The target is a phosphoribosyltransferase domain-containing protein from an unclassified Candidatus Bathyarchaeota archaeon.

Target sequence: MKIVEWDEYTTLLDKLNESIQLRSFDGIVAIGRGGCIIGAFLASKLGLPTFYPVFVRHVGRGNNVRIVAHDTISSFMNTLAQTEFLQGNFLVVDDWLCEGRAMEFILDRMPKGASVTTMVMFNRKGSEFKPDYVGEYLEEEEREIMFPYDALG

Starting binder sequence: GIPITLKLLKKEKNSVEIKANDFIFRIVSDEKGEKIVNVKVLSFDLKNIVHFMEIAREAVEEAKKIFKEQ

Structure prediction before any mutation:
Amino acid sequence: MKIVEWDEYTTLLDKLNESIQLRSFDGIVAIGRGGCIIGAFLASKLGLPTFYPVFVRHVGRGNNVRIVAHDTISSFMNTLAQTEFLQGNFLVVDDWLCEGRAMEFILDRMPKGASVTTMVMFNRKGSEFKPDYVGEYLEEEEREIMFPYDALG
Amino acid sequence: GIPITLKLLKKEKNSVEIKANDFIFRIVSDEKGEKIVNVKVLSFDLKNIVHFMEIAREAVEEAKKIFKEQ
């Protein structure tokens, strides 16, 4: 298990922001709690007006894990289909890509007219999905990360 | 938790905009419930943004109250 402290986390945030400074995006799609924190940071740095939080759940065990929309536990959900901005360049962000299931679920549901760029803070070397921007790669055996905000409850 | 200040900015038949701390949430309501459509970030402070989930939950609860009073 990798433990990420605030100093490493903020260094990687700055690295991700620097990697896209020459790019132009119409919006940021933020996956889960971690994606929303990174997405809010990048939205602020890039001067974007909004970001779009998306929440999913992992269902099942072992090799039969599936992704579903988070619709029964939270008092809020977001859908990509409810806006007039169905076209344009979108940055899709998560904090950790181990297998890529959540990222693939979201990409399959993006509007067909959207151009998508993908970003994660950490990527496991064994994943089949390859994000466009990666903060740091972790070894294939690494399957768990504790982020500094995980201790906040 | 952290202190959360809520302010209704705009109300329409099936949507509201609620300012909660440094965020503006656009929340829509239909027969399936209340959903966050998008979020505007007014200012960035990492110490505040890490509480995003708690802030978002409070914004949705406020939206539920507003729609219930209709």

All structures and binding outcomes here are computed predictions, and none comes from an assay.

Could F44->D cost the binder some of its grip on the target?

Prediction: No, the grip tightens greatly, and this variant becomes the baseline. In a binder loop, F44 rests against target A40, F41 and S44. Aspartate gives up that packing for a salt bridge to target K45 and a backbone hydrogen bond to target S44. This spot apparently suits a small acid better than an aromatic ring.

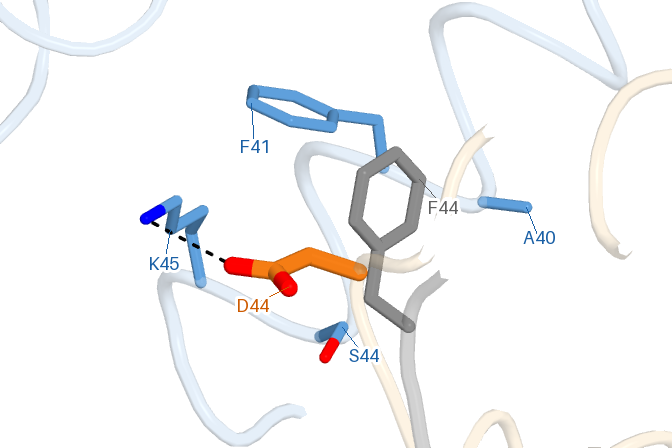
F44->D beside target A40, F41, S44 and K45, with the old side chain gray, the new one orange and target residues blue. Each close-up shows one of several predicted models, with close polar atoms joined by dashes; the text follows the consensus of the predictions, so the two can differ.

Is F23->I + A56->H a gain, a loss or neutral for binding?

Prediction: A large loss, with no reliable pose. F23, on the binder's third strand, only grazes target A40, while helical A56 lies near target F76 and M77. Histidine may be too bulky there, but neither mutation is tested alone.

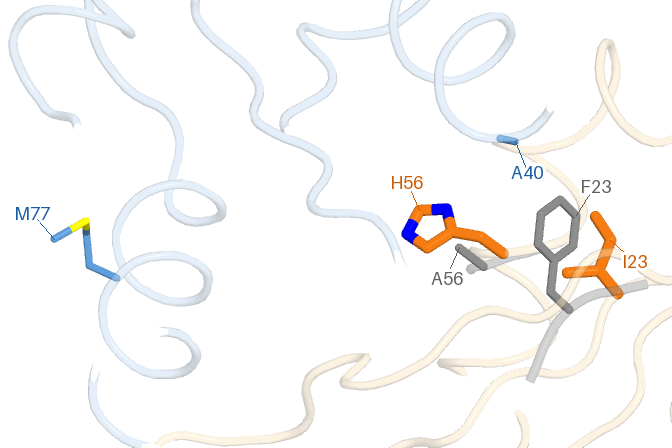
F23->I and A56->H with target A40 and M77.

Does L46->R + F52->M gain or lose affinity against the baseline?

Prediction: It loses heavily, and its placement becomes uncertain. Both positions belong to the binder's helix: L46 contacts target L13 and F41, and F52 contacts target C36, F51 and P53. Putting a charge into the first, nonpolar patch is a plausible cause.

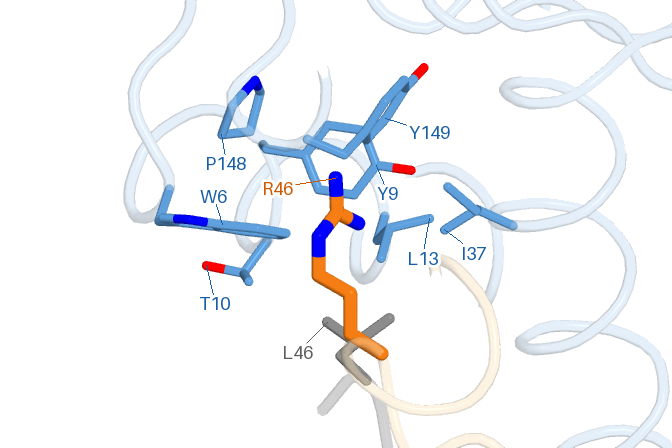
L46->R overlaid on the earlier pose, near target W6, Y9, L13 and I37.

Could F23->Y + N38->P + L46->I weaken the binder's hold?

Prediction: Yes, severely, leaving no trustworthy pose. Binder N38 touches target T50 from the fourth strand, which pairs with the target's backbone. Proline could distort that strand, though the added hydroxyl at 23 and altered branching at 46 may also contribute.

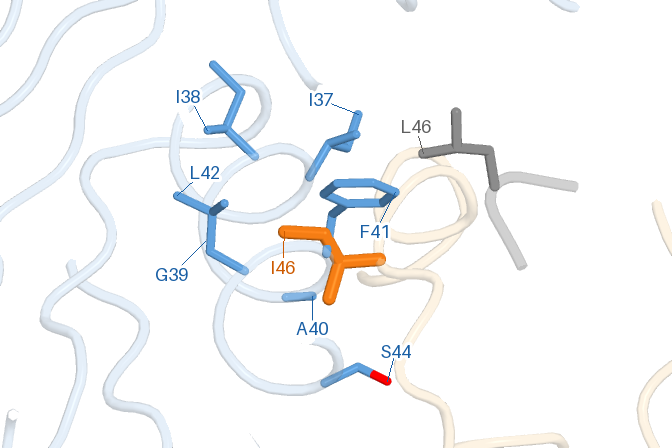
L46->I overlaid on the earlier pose, near target I37, A40, F41 and S44.

How would you label V41->M + A56->W: gain, loss or neutral?

Prediction: A large loss, again without a dependable pose. On the fourth strand, binder V41 fits against target A40 and F51. Both replacements are larger than the originals, so crowding is a reasonable guess.

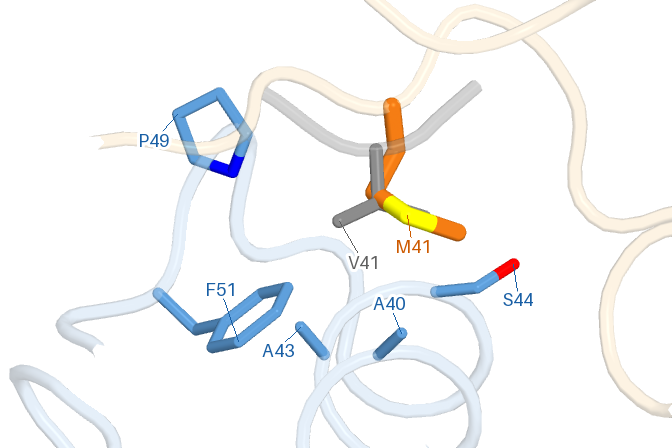
V41->M with target A40, A43, S44 and F51.

Which way does affinity move with V37->Q + S43->Q + L46->I?

Prediction: It falls. Binder positions 37 and 43 barely reach the target before or after. Isoleucine at 46 keeps target L13 but loses F41, and binder D44 loses its hydrogen bond to target S44. Branching nearer the backbone may fit this patch less well than leucine does.

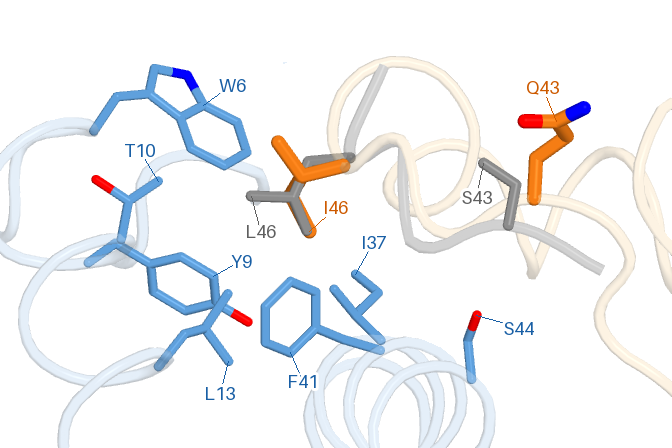
L46->I and S43->Q with target L13, F41 and S44.

Might K35->Y + I49->E + V50->Y loosen the grip?

Prediction: Yes, sharply, and the binder shifts. Y35 adds packing against target S74, S75 and N78, but the helix suffers. Glutamate at 49 loses target I37 and F41, while tyrosine at 50 loses target W6. Charge and extra bulk probably suit this hydrophobic surface poorly.

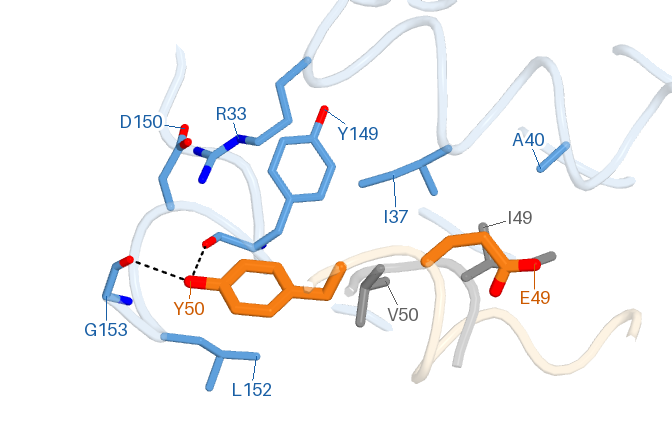
I49->E and V50->Y with target I37, A40, Y149 and L152.

Does N38->S + S43->T + M53->E count as gain, loss or neutral?

Prediction: A gain, and all three mutations enter the baseline. Binder T43 makes a backbone hydrogen bond to target S44, while S38 lets go of target T50. On the helix, E53 retains target F55 but drops methionine's contacts with R33 and M77. An acid near that arginine may help, although no salt bridge appears and the credit cannot be divided.

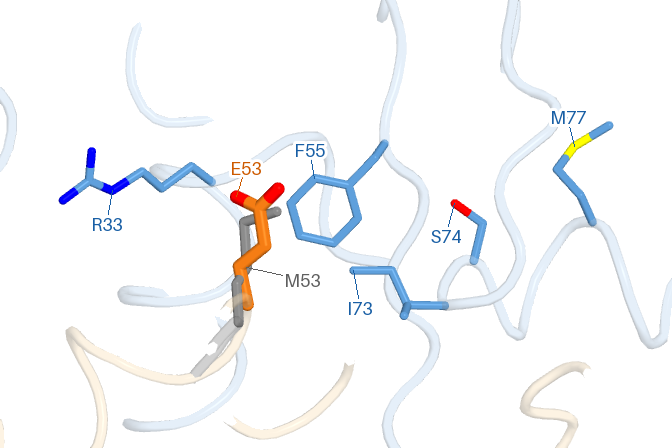
M53->E with target R33, F55 and M77.

Does the binder gain or lose affinity with I36->G?

Prediction: Neither; affinity is about the same, and the baseline stands. On the fourth strand, I36 touches target I73 and makes backbone hydrogen bonds with target T72 and N78. Glycine bonds to target T79 instead, suggesting that this loop region accepts more than one arrangement.

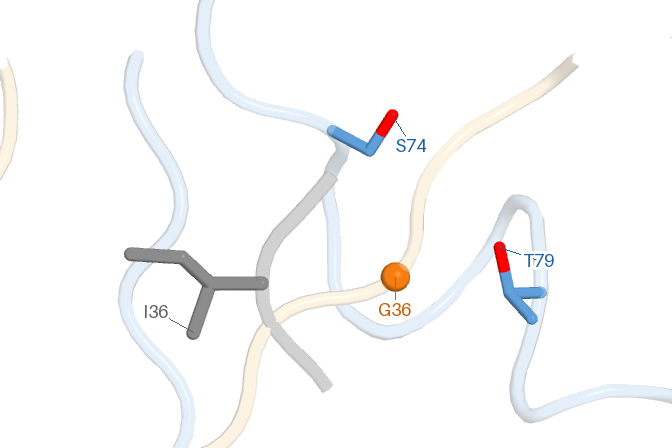
I36->G with target S74 and T79, the old binder overlaid on the new pose.

Could D30->N + V39->A cost some grip?

Prediction: No, the grip tightens, and both mutations are carried forward. A39 preserves valine's backbone pairing with target F51 and its packing against F51 and P53. N30, in a binder loop, just brushes target N78. Binder F23 gains target F51, and binder V28 and V37 gain target N78, although D44 and L46 each shed a contact. The smaller residue may let the sheet settle closer, but its effect is not isolated.

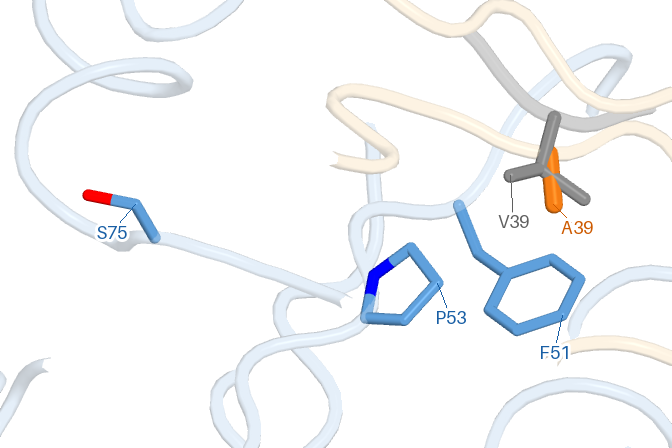
V39->A with target F51, P53 and S75.

Where does K35->R + V41->Q belong: gain, loss or neutral?

Prediction: A loss. Binder K35 now hydrogen-bonds to the backbone of target D71 and T72; arginine touches more of that loop but keeps only the D71 bond. Glutamine at 41 loses valine's packing with target A43 and S44, perhaps because a long polar side chain fits there badly.

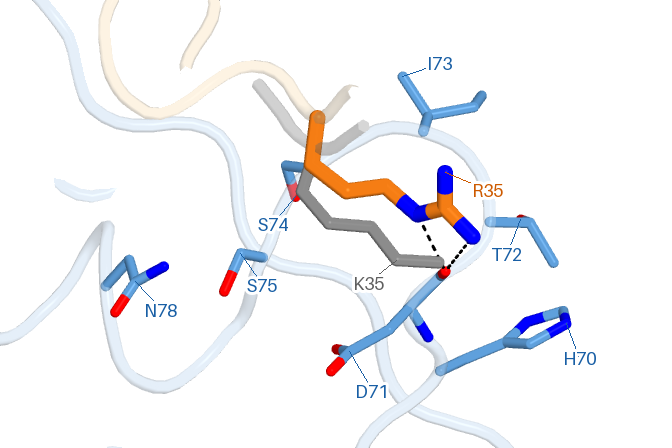
K35->R with target D71, T72, I73, S74 and S75.

Is affinity gained or lost with K35->T + L46->A + E53->W?

Prediction: Much is lost, and the pose moves. The shorter T35 and A46 make no lasting contact, giving up the target's D71 loop and its W6, Y9 and L13 patch, respectively. W53 adds target G32 and C36, which apparently cannot compensate.

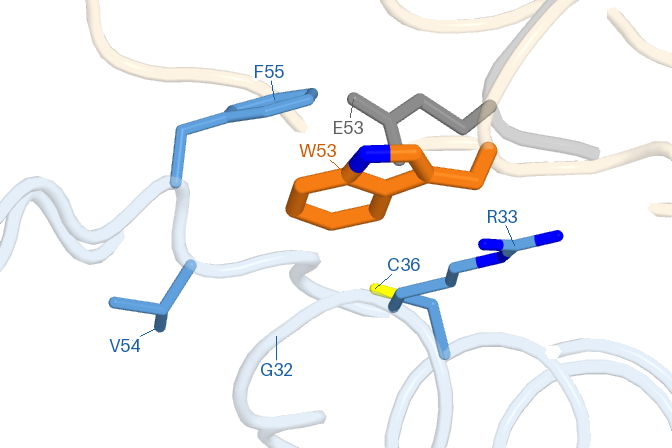
E53->W with target G32, R33, C36 and F55.

Could S38->L + I49->V weaken the hold on the target?

Prediction: Yes, greatly, with a shifted pose. Leucine extends binder position 38 from target Y52 to T50 and F85 as well. Valine at 49 keeps target I37 but loses A40 and F41. Added bulk on the strand and lost bulk on the helix could each unsettle the fit.

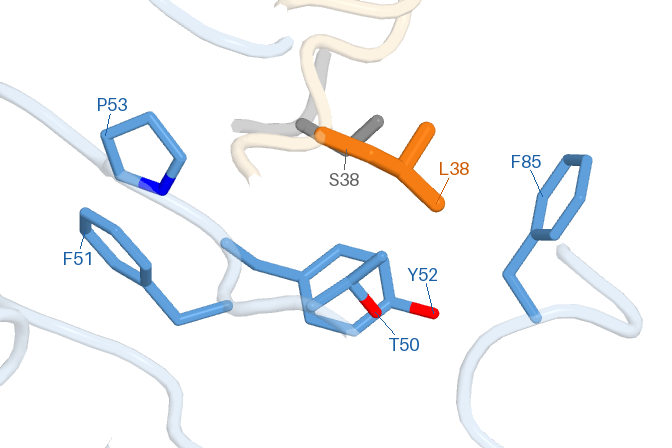
S38->L with target T50, Y52 and F85.

Would you call R57->A a gain, a loss or neutral?

Prediction: Roughly neutral, so the baseline keeps arginine. On the binder's helix, R57 hydrogen-bonds to target T72 and lies against I73; alanine merely grazes I73. Binder K35 and I36 find new contacts on the same target loop, possibly offsetting the missing bond.

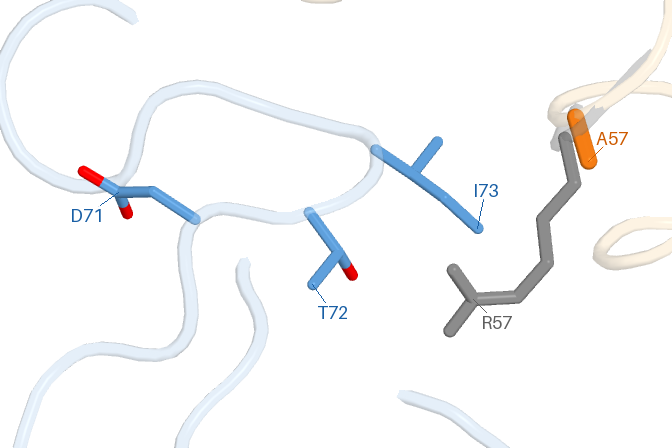
R57->A with target D71, T72 and I73.

What happens to affinity with N30->H + K35->L + F52->Y?

Prediction: It drops steeply as the binder shifts. H30 makes no steady contact, leucine at 35 cannot form lysine's hydrogen bonds, and Y52 loses target F55 while bringing a hydroxyl into nonpolar surroundings. A new salt bridge from binder E53 to target R33 does not rescue the variant.

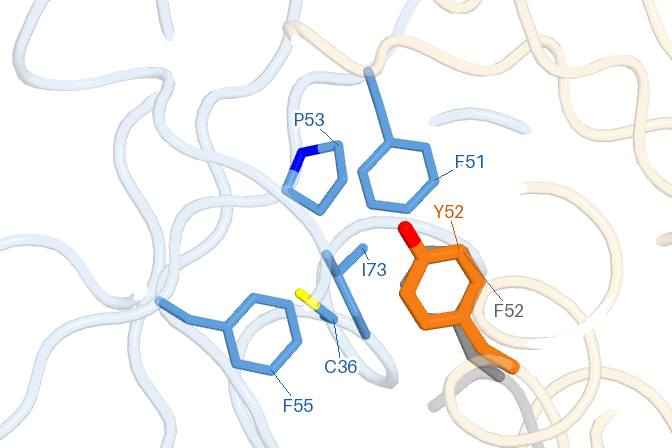
F52->Y with target C36, F51, P53 and F55.

Might R26->K + F52->L cost the binder some grip?

Prediction: No, the grip stays much as before, and the baseline is unchanged. On the third strand, K26 loses arginine's hydrogen bond to target Q82. L52 keeps target C36 and F51 but not P53 or F55. Those lost contacts seem dispensable, so position 52 need not be aromatic.

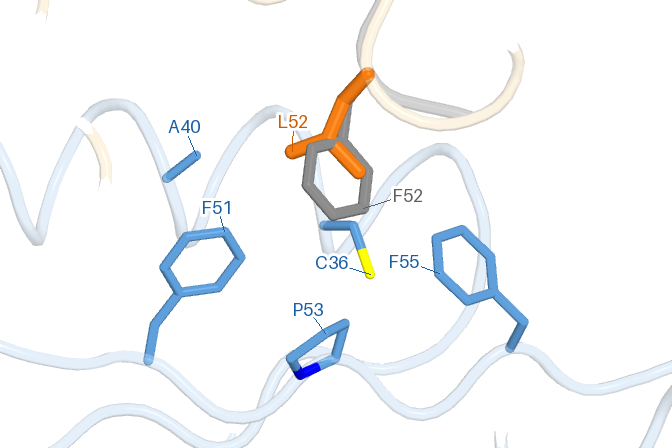
F52->L with target C36, F51, P53 and F55.

Is N30->S + E54->Q best labelled gain, loss or neutral?

Prediction: About neutral, and neither mutation is kept. Serine gives up a glancing contact with target N78, and binder position 54, on the helix, has no lasting contact either way. Both appear peripheral.

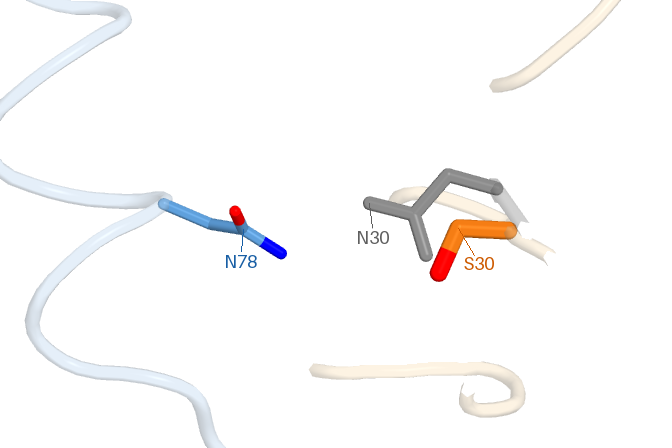
N30->S with target N78.

Does N30->L + I49->F + V50->A gain or lose affinity?

Prediction: It loses a great deal. L30 packs against target N78, and F49 retains isoleucine's partners, target I37, A40 and F41. A50 keeps target W6 but loses I37 and L152. An underfilled site at 50 or an awkward ring at 49 could contribute, though the contacts do not fully explain so large a drop.

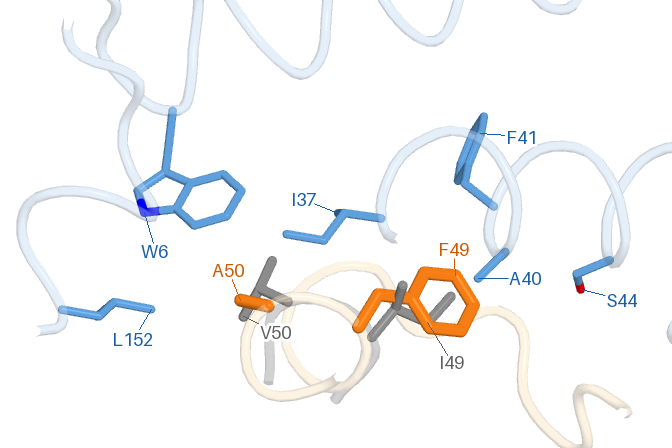
I49->F and V50->A with target W6, I37, A40, F41 and L152.

The best design carries D30->N + N38->S + V39->A + S43->T + F44->D + M53->E. It is predicted to bind far better than the start, with a confidently modelled interface.

Final binder sequence: GIPITLKLLKKEKNSVEIKANDFIFRIVSNEKGEKIVSAKVLTDDLKNIVHFEEIAREAVEEAKKIFKEQ

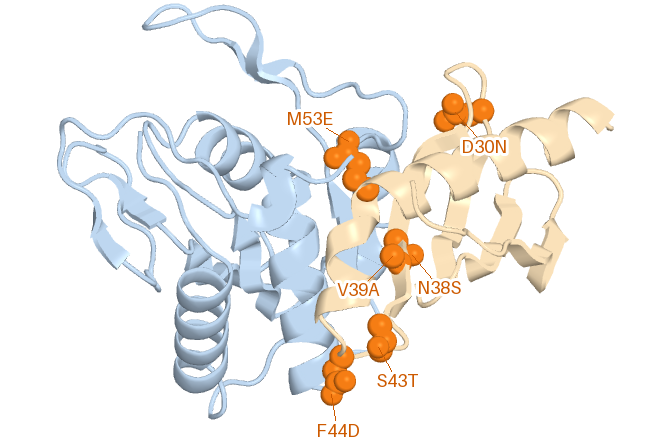
The final complex, with the target pale blue, the binder pale orange and side chains that differ from the start as orange spheres.

The predictions favor a binder that pairs a strand with target F51 and lays a hydrophobic helix face alongside it. On the strand, they favor small residues at binder positions 38 and 39, valine at 41, and lysine at 35 to reach the backbone of target D71 and T72. In the following loop, D44 opposite target K45 is the clearest single gain, with T43 bonding to target S44.

On the helix, the favored residues are L46 against target W6, Y9 and L13, I49 against target I37, A40 and F41, and V50 against target W6, I37 and L152. Binder position 52 takes phenylalanine or leucine beside target C36 and F51, and E53 sits by target R33 and F55. Binder positions 26, 30, 36, 54 and 57 tolerate at least some change.

The predictions argue against charging or reshaping binder residues 46, 49 and 50, replacing K35, lengthening V41, enlarging A56, or putting proline or leucine at 38. Each warning comes from combined mutations, so it marks a risk rather than an isolated cause.